The target is a DUF2971 domain-containing protein from Bacteroidota.

Target sequence: MIKRFTNSEIPKTLYKYRDWSNNYHQDLIRKREIYITNPSDFNDPFENIPIRWDLISEEECDNQHYEIFKYIFKDKSEQEIRKIAKEITNSKILLHPSKLSIENPNQIEDWNNKIGILSLSEECDNILMWSHYAKNHTGFVLGFDTNLFLNNSDFDYIENVKYCTGYPIIKSIGENDDFYKKFFHKSNDWQYEKEWRLSKNHIKDRLYVIPKEAITELIIGCKMNNKTKSEIVDIAKNSLGSNLKIYQAKKDIENFKLNINLIEN

Starting binder sequence: SALKELSDEQKKQLLKLVLKVATNKIQALMSEDYLEGHFKRVRKVIKENFDDKITNHFIEQAEKVLKEMKDEEDKKQMKKFIEEIKK

The predicted pose of the binder on its target:
Amino acid sequence: MIKRFTNSEIPKTLYKYRDWSNNYHQDLIRKREIYITNPSDFNDPFENIPIRWDLISEEECDNQHYEIFKYIFKDKSEQEIRKIAKEITNSKILLHPSKLSIENPNQIEDWNNKIGILSLSEECDNILMWSHYAKNHTGFVLGFDTNLFLNNSDFDYIENVKYCTGYPIIKSIGENDDFYKKFFHKSNDWQYEKEWRLSKNHIKDRLYVIPKEAITELIIGCKMNNKTKSEIVDIAKNSLGSNLKIYQAKKDIENFKLNINLIEN
Amino acid sequence: SALKELSDEQKKQLLKLVLKVATNKIQALMSEDYLEGHFKRVRKVIKENFDDKITNHFIEQAEKVLKEMKDEEDKKQMKKFIEEIKK
């Protein structure tokens, strides 16, 4: 079962912006194949930072050890538990002040080589995303039914990206896999993407085949020419499920936004 | 020390947390120098405060974690950890 870090609701549909002039992007429709990205290949270098462990004061280490040990050493007084907490803090075998992972570009790259990330958006009508990821509104967007996509999925985690000013700090005492949370944090500058990620630990093959009926929406860019539109629509009808809905994005007549209009069931 | 006065069950519960932290550090991007230092600190605490029965139980738990590890470099570091504790 795919894991979560939060209790946030997973949107019914998540979207991928693509460029029809790119043969690999065409294969998402032709073969239902998508490449699962290596984090080293992200376009934002600020996503490739070392894990920042704990970064708390000695006093806070003592307090956090006390809170944990209170549940373990129930037969002991507060004074006894605080003495144990102080000994553990001083020993540096659990929490201890200030510990960053040692940054080494090769170690970060080696770890990223084991990780796969699939990035999706909550929105299908974001004009910046259409510009940057769908070749200046000439490309397309696919909508994925999350229930069908996640059924028997090979991914380990799904989560929305947390947008922050500071790099995430991971607690060393957390669950064994809590450090994977770092892949779900980005600068606030990217919050317009409203990104969701699926991650795969220990990835062996980055070419992923999507379940037949999981692609339920195709949205044609507002600048796609009619020849290309006819081609992509014909291919999508032959390659994707019968539940596919096809839409046309059009510029709104009054506002800086797109209207997404159904053109075929 | 106060650690010596823990029951055997309490020592095992504390060491379960110690193993979890060591495992997290191994599986993440920690340097060999960082890991070596960490492993030596754990060995010191175990040697000074726990008897062979508790130490052997900890080693058994670490061996179980090693068996479930999928990454070869992670396995290498866990083996180094276990060897350090056995000293």
């Amino acid at each position: 079962m795919i894991k979560r870090f939060t209790n946030s609701e997973i949107p019914k549909t998540l979207y991928k912006y693509r460029d029809w002039s790119n043969n690999y992007h065409q294969d998402l429709i032709r073969k239902r194949e998508i490449y699962i990205t290596n984090p080293s290949d992200f376009n934002d270098p600020f996503e490739n930072i070392p894990i920042r462990w704990d970064l708390i004061s000695e006093e806070e280490c003592d307090n956090q050890h006390y809170e944990i040990f209170k549940y373990i050493f129930k037969d002991k007084s507060e004074q006894e538990i605080r003495k144990i907490a102080k000994e553990i803090t001083n020993s540096k075998i659990l929490l201890h002040p200030s510990k960053l992972s040692i940054e080494n570009p090769n170690q970060i790259e080696d770890w990223n080589n084991k990780i796969g990330i699939l990035s999706l958006s909550e929105e299908c009508d974001n004009i910046l995303m259409w510009s940057h990821y769908a070749k200046n509104h000439t490309g397309f967007v696919l909508g994925f039914d999350t229930n069908l996509f996640l059924n028997n999925s090979d991914f380990d985690y799904i989560e929305n990206v947390k947008y922050c000013t500071g790099y995430p700090i991971i607690k060393s005492i957390g669950e064994n896999d809590d450090f994977y949370k770092k892949f779900f944090h980005k600068s606030n500058d990217w919050q317009y993407e409203k990104e969701w990620r699926l991650s795969k630990n220990h990835i062996k093959d980055r070419l992923y085949v999507i379940p037949k009926e999981a692609i339920t929406e195709l949205i044609i860019g507002c600048k796609m020419n009619n020849k290309t539109k006819s081609e992509i629509v014909d291919i999508a009808k032959n390659s994707l499920g019968s539940n596919l809905k096809i839409y046309q994005a059009k510029k709104d007549i009054e506002n800086f936004k797109l209207n997404i209009n159904l053109i075929e069931n | 020390s106060a650690l010596k006065e823990l029951s055997d069950e309490q020592k095992k519960q504390l060491l379960k947390l110690v193993l979890k932290v060591a495992t997290n550090k191994i599986q993440a991007l920690m340097s060999e120098d960082y890991l070596e230092g960490h492993f030596k600190r754990v060995r010191k605490v175990i040697k000074e405060n726990f008897d062979d029965k508790i130490t052997n139980h900890f080693i058994e738990q670490a061996e179980k974690v090693l068996k479930e590890m999928k990454d070869e470099e992670d396995k290498k570091q866990m083996k180094k950890f276990i060897e350090e504790i056995k000293k």

Every structure and every effect on binding described here is a computed prediction, not a measurement.

## Variant 1: V21Q

The parent, meaning the best design so far, is the starting binder. Its V21, in helix 1, rests against the target's L94 and I173. With the change V21Q, predicted binding is weaker.

The glutamine still touches L94 and forms hydrogen bonds to the target backbone at L94 and S172, but it loses I173. The new bonds probably do not repay the cost of putting a polar amide among hydrophobic side chains. V21 stays.

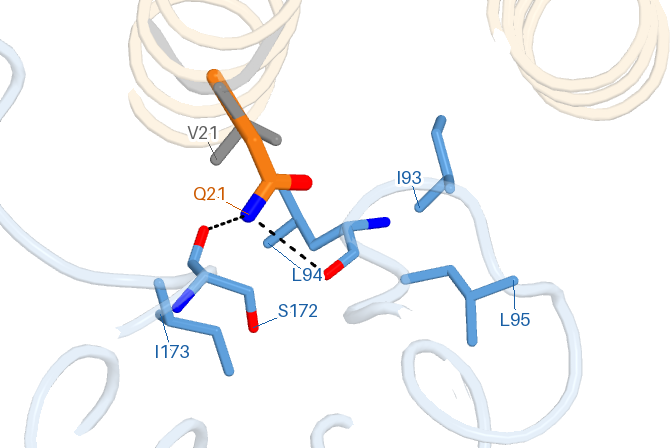
V21Q beside target L94, S172 and I173, with the old side chain in gray, the new one in orange and target residues in blue. These views use one predicted model apiece and draw its polar contacts as dashes; a bond that most other predictions lack is treated as absent in the text.

## Variant 2: K25A

Binder K25, in helix 1, only grazes the target's W53 and H96. Shortening it to alanine leaves predicted binding about the same.

The pose shifts, and A25 meets target P97. Binder L17 picks up target E175 and binder L29 picks up K114 and I115, while contacts with the target's I173, F179 and K92 disappear. These rearrangements may cancel out, and the lysine seems to contribute little. The parent is unchanged.

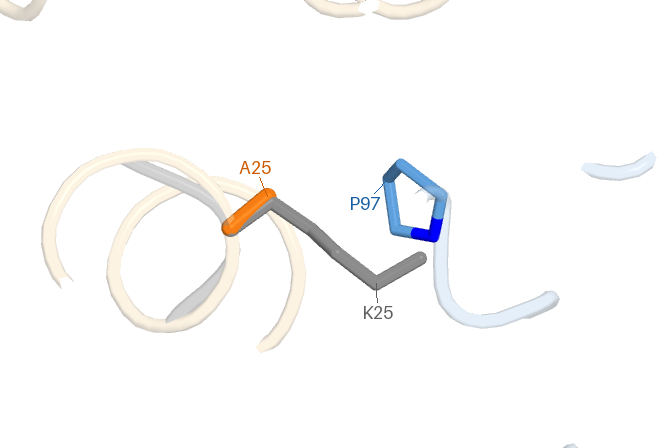
K25A near target P97, with the old binder laid onto the new pose.

## Variant 3: L29I

L29 sits in the binder loop after helix 1 and leans on target W111. The calculation neither favors nor disfavors L29I.

Isoleucine keeps W111, reaches target K114 and makes a backbone hydrogen bond to Q107. Binder N24 also gains target F179. A hydrophobic side chain of the same size apparently serves equally well here, and the change is not kept.

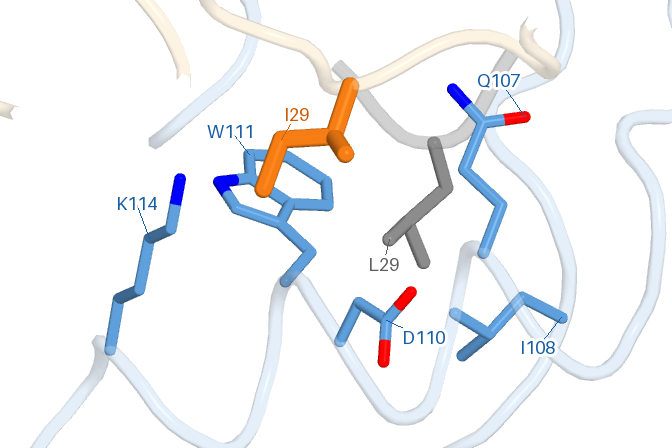
L29I with target Q107, W111 and K114.

## Variant 4: L3M

Near the binder's N-terminus, the loop residue L3 lies against target I88. L3M brings no appreciable predicted gain or loss.

Methionine holds on to I88 and adds a backbone hydrogen bond to target E87, while binder L29 gains target K114. Being long and nonpolar, methionine can plausibly cover the same surface as leucine. The parent keeps L3.

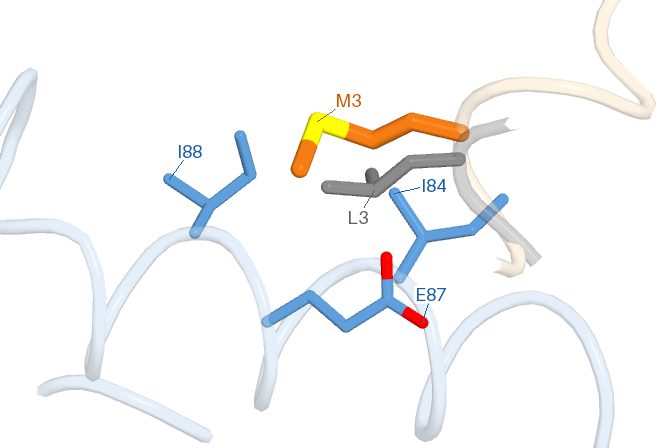
L3M next to target I84, E87 and I88.

## Variant 5: L3A

The same binder leucine, in contact with target I88, now becomes alanine. The result is a predicted loss.

A3 no longer reaches I88 and only brushes target E87. Farther away, binder V21 loses target I173 and binder R41 loses target K92. Taken with L3M, this suggests that position 3 needs enough nonpolar bulk to cover I88, which a methyl group cannot supply. The change is dropped.

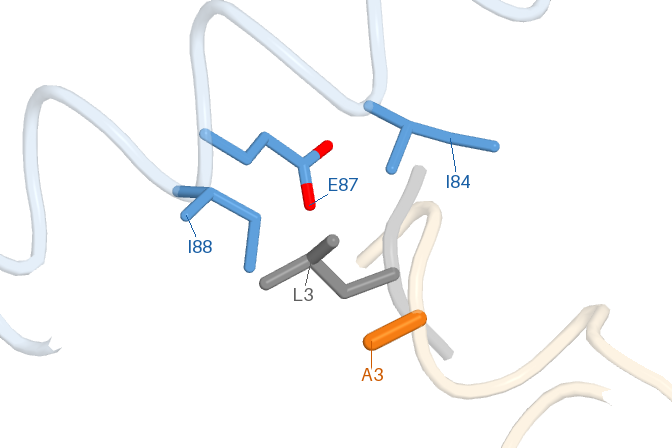
L3A next to target I84, E87 and I88.

## Variant 6: K25E

K25E reverses the charge of the binder lysine that skims target W53 and H96. Predicted binding stays roughly level.

The glutamate forms a salt bridge with target K99. New hydrogen bonds also link binder A28 to target W111, binder Y34 to target H96, and binder R41 to the backbone of target K92. The contacts do not explain why this brings no benefit, though polar groups must give up water to pair, which may offset the gain. The starting binder remains the parent.

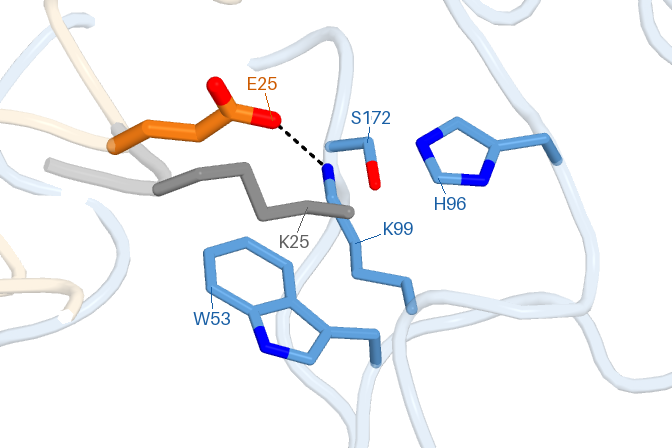
K25E among target W53, H96, K99 and S172.

## Variant 7: D71H

Binder D71, in the loop before helix 4, makes a salt bridge with target K114. On changing it to histidine, predicted binding is stronger.

H71 gives up K114, forms a hydrogen bond to target D156 and nestles against D156, N201 and H202. Binder L29 gains target H202 and a backbone hydrogen bond to W111, and binder K70 bonds to the backbone of target D154. Contacts of binder Q27 with target F179 and binder R41 with target K92 are lost.

A likely reason is that aspartate is repelled by D156, whereas histidine can donate a hydrogen bond to it and lay its ring against the neighboring residues. D71H is carried forward in the new parent.

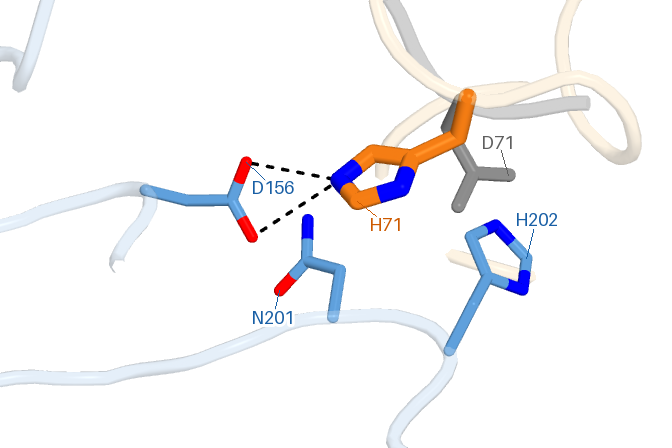
D71H with target D156, N201 and H202, with the old binder laid onto the new pose.

## Variant 8: L29T

In this parent, binder L29 contacts the target's K114, I115 and H202 and has a backbone hydrogen bond to W111. L29T is disfavored by the calculation.

Threonine keeps H202 and a hydrogen bond to W111, but loses K114 and I115. Since isoleucine was tolerated in the earlier parent, branching near the backbone is an unlikely culprit. Threonine is more probably too small and polar to fill the site. L29 is retained.

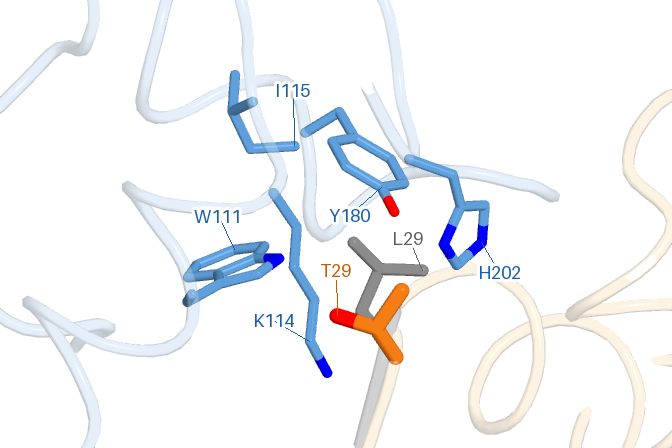
L29T among target W111, K114, I115 and H202.

## Variant 9: E73Y

E73, in binder helix 4, touches target H202 and forms a salt bridge with target K204. Replacing it with tyrosine gives a predicted loss.

The ring still meets H202, but the salt bridge is gone and no new partner appears. The negative charge facing K204 seems to be worth more than added aromatic surface, so E73 stays.

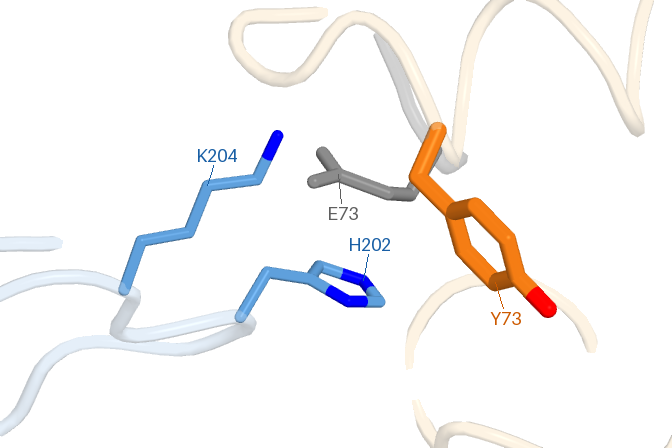
E73Y beside target H202 and K204.

## Variant 10: K70S

The binder loop residue K70 has a salt bridge with target D156 and a hydrogen bond to the backbone of target D154. K70S makes little difference to predicted binding.

Serine loses both interactions and keeps only a glancing contact with D156, while binder Q27 gains a backbone hydrogen bond to target N201. The lysine may be dispensable because neighboring H71 already engages D156. With no predicted gain, the parent keeps K70.

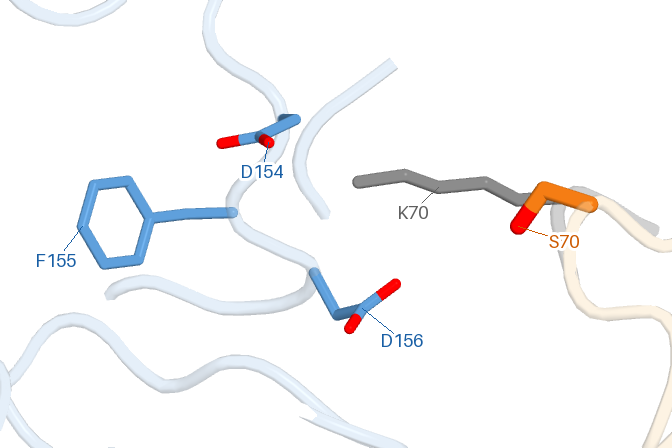
K70S near target D154, F155 and D156.

## Variant 11: D74L

Binder D74, in helix 4, is hydrogen bonded to target H202. Predicted binding is weaker with D74L.

Leucine finds no consistent partner on the target. Binder A2 loses target I84, and the backbone hydrogen bonds of binder Q27 and L29 to target Y180 and W111 disappear. Binder R41 and H71 pick up target K92 and K114, respectively. The simplest reading is that leucine cannot replace the hydrogen bond to H202, which may also help seat the rest of the binder. The change is discarded.

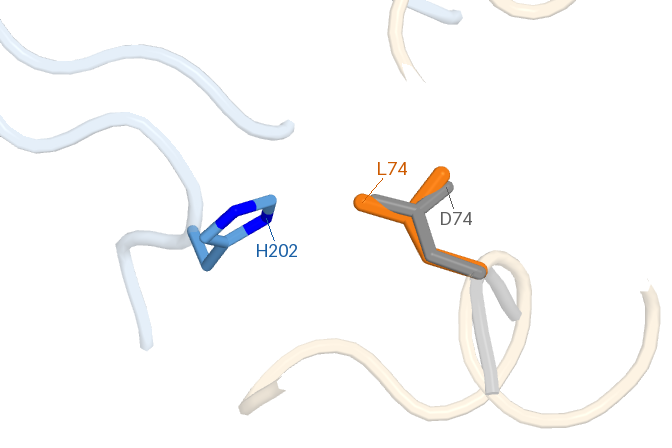
D74L near target H202, with the old binder laid onto the new pose.

## Variant 12: Q27M

Q27, late in binder helix 1, makes a backbone hydrogen bond to target Y180. For Q27M, the calculation finds essentially no difference.

The bond is lost and methionine only grazes target N201, while binder L17 gains contact with target I72. Neither side chain appears to have an important role at this position, and the parent is unchanged.

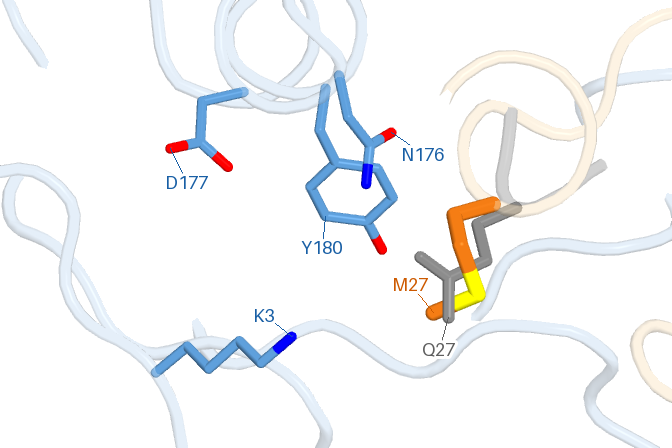
Q27M with target N176, D177 and Y180.

## Variant 13: V45Y

In binder helix 2, V45 rests on target I93. After the change V45Y, predicted binding is much as before.

Tyrosine keeps I93 and extends to target I88 and S91, and binder E5 gains a backbone hydrogen bond to target K76. However, binder L3 loses I88. The ring may simply take over surface that the leucine already covered, so V45 is retained.

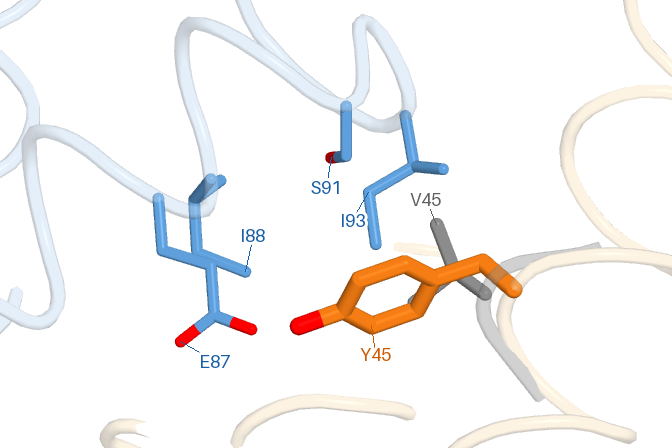
V45Y against target I88, S91 and I93.

## Variant 14: K25D

In the parent carrying H71, binder K25 makes only faint contact with target W53 and S172. K25D is favored by the calculation.

The aspartate lies just within reach of target H96 and K99. Elsewhere, binder V21 loses target L94, binder A28 loses target F179, and binder Q27 loses its backbone hydrogen bond to target Y180. These contacts do not account for the predicted gain.

A negative charge near K99 could help, but alanine and glutamate made no real difference, even though glutamate formed a salt bridge. Both were tested before D71H, so the shorter acidic side chain, the different parent or both may matter. K25D is kept.

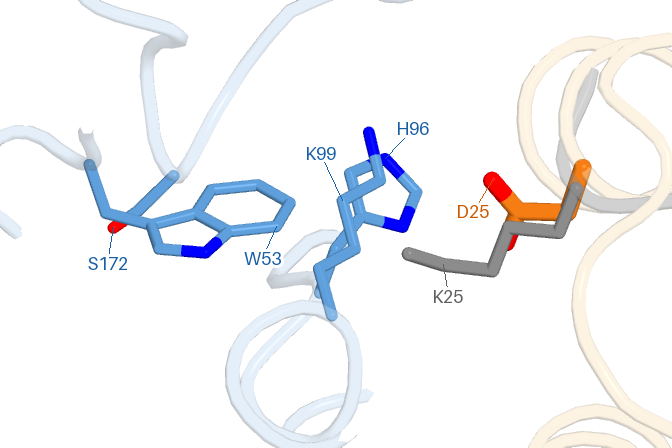
K25D among target W53, H96, K99 and S172.

## The final design

The best design is the starting binder with D71H and K25D. Its predicted binding is far stronger than that of the start, and its interface is modelled with confidence.

Final binder sequence: SALKELSDEQKKQLLKLVLKVATNDIQALMSEDYLEGHFKRVRKVIKENFDDKITNHFIEQAEKVLKEMKHEEDKKQMKKFIEEIKK

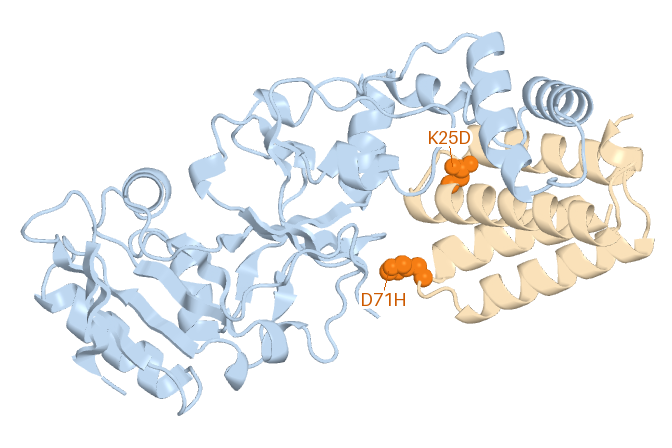
The final complex, with the target in pale blue, the binder in pale orange and the side chains that differ from the start as orange spheres.

## What this target wants from a binder

The predictions favor nonpolar cover over the target's F69, I72, F73, I88 and I93. Binder L3, L6, L14, L17, V18, V42 and V45 supply much of it, though only positions 3 and 45 were varied. Position 3 needs the reach of leucine or methionine, and valine is preferred to glutamine at 21. Position 29 suits a sizable hydrophobic residue against target W111, K114 and I115.

Around the target's D156, N201, H202 and K204, the predictions favor matched polar groups: histidine at binder position 71, glutamate at 73 and aspartate at 74. Aspartate is also favored at 25 alongside H71, for uncertain reasons. The binder's K70 and Q27 appear replaceable.

The changes to avoid, by these calculations, are shrinking the hydrophobic side chains at binder positions 3 and 29, making 21 or 29 polar, and trading the acids at 73 and 74 for bulky uncharged residues. An extra salt bridge or a wider contact does not by itself ensure a predicted gain.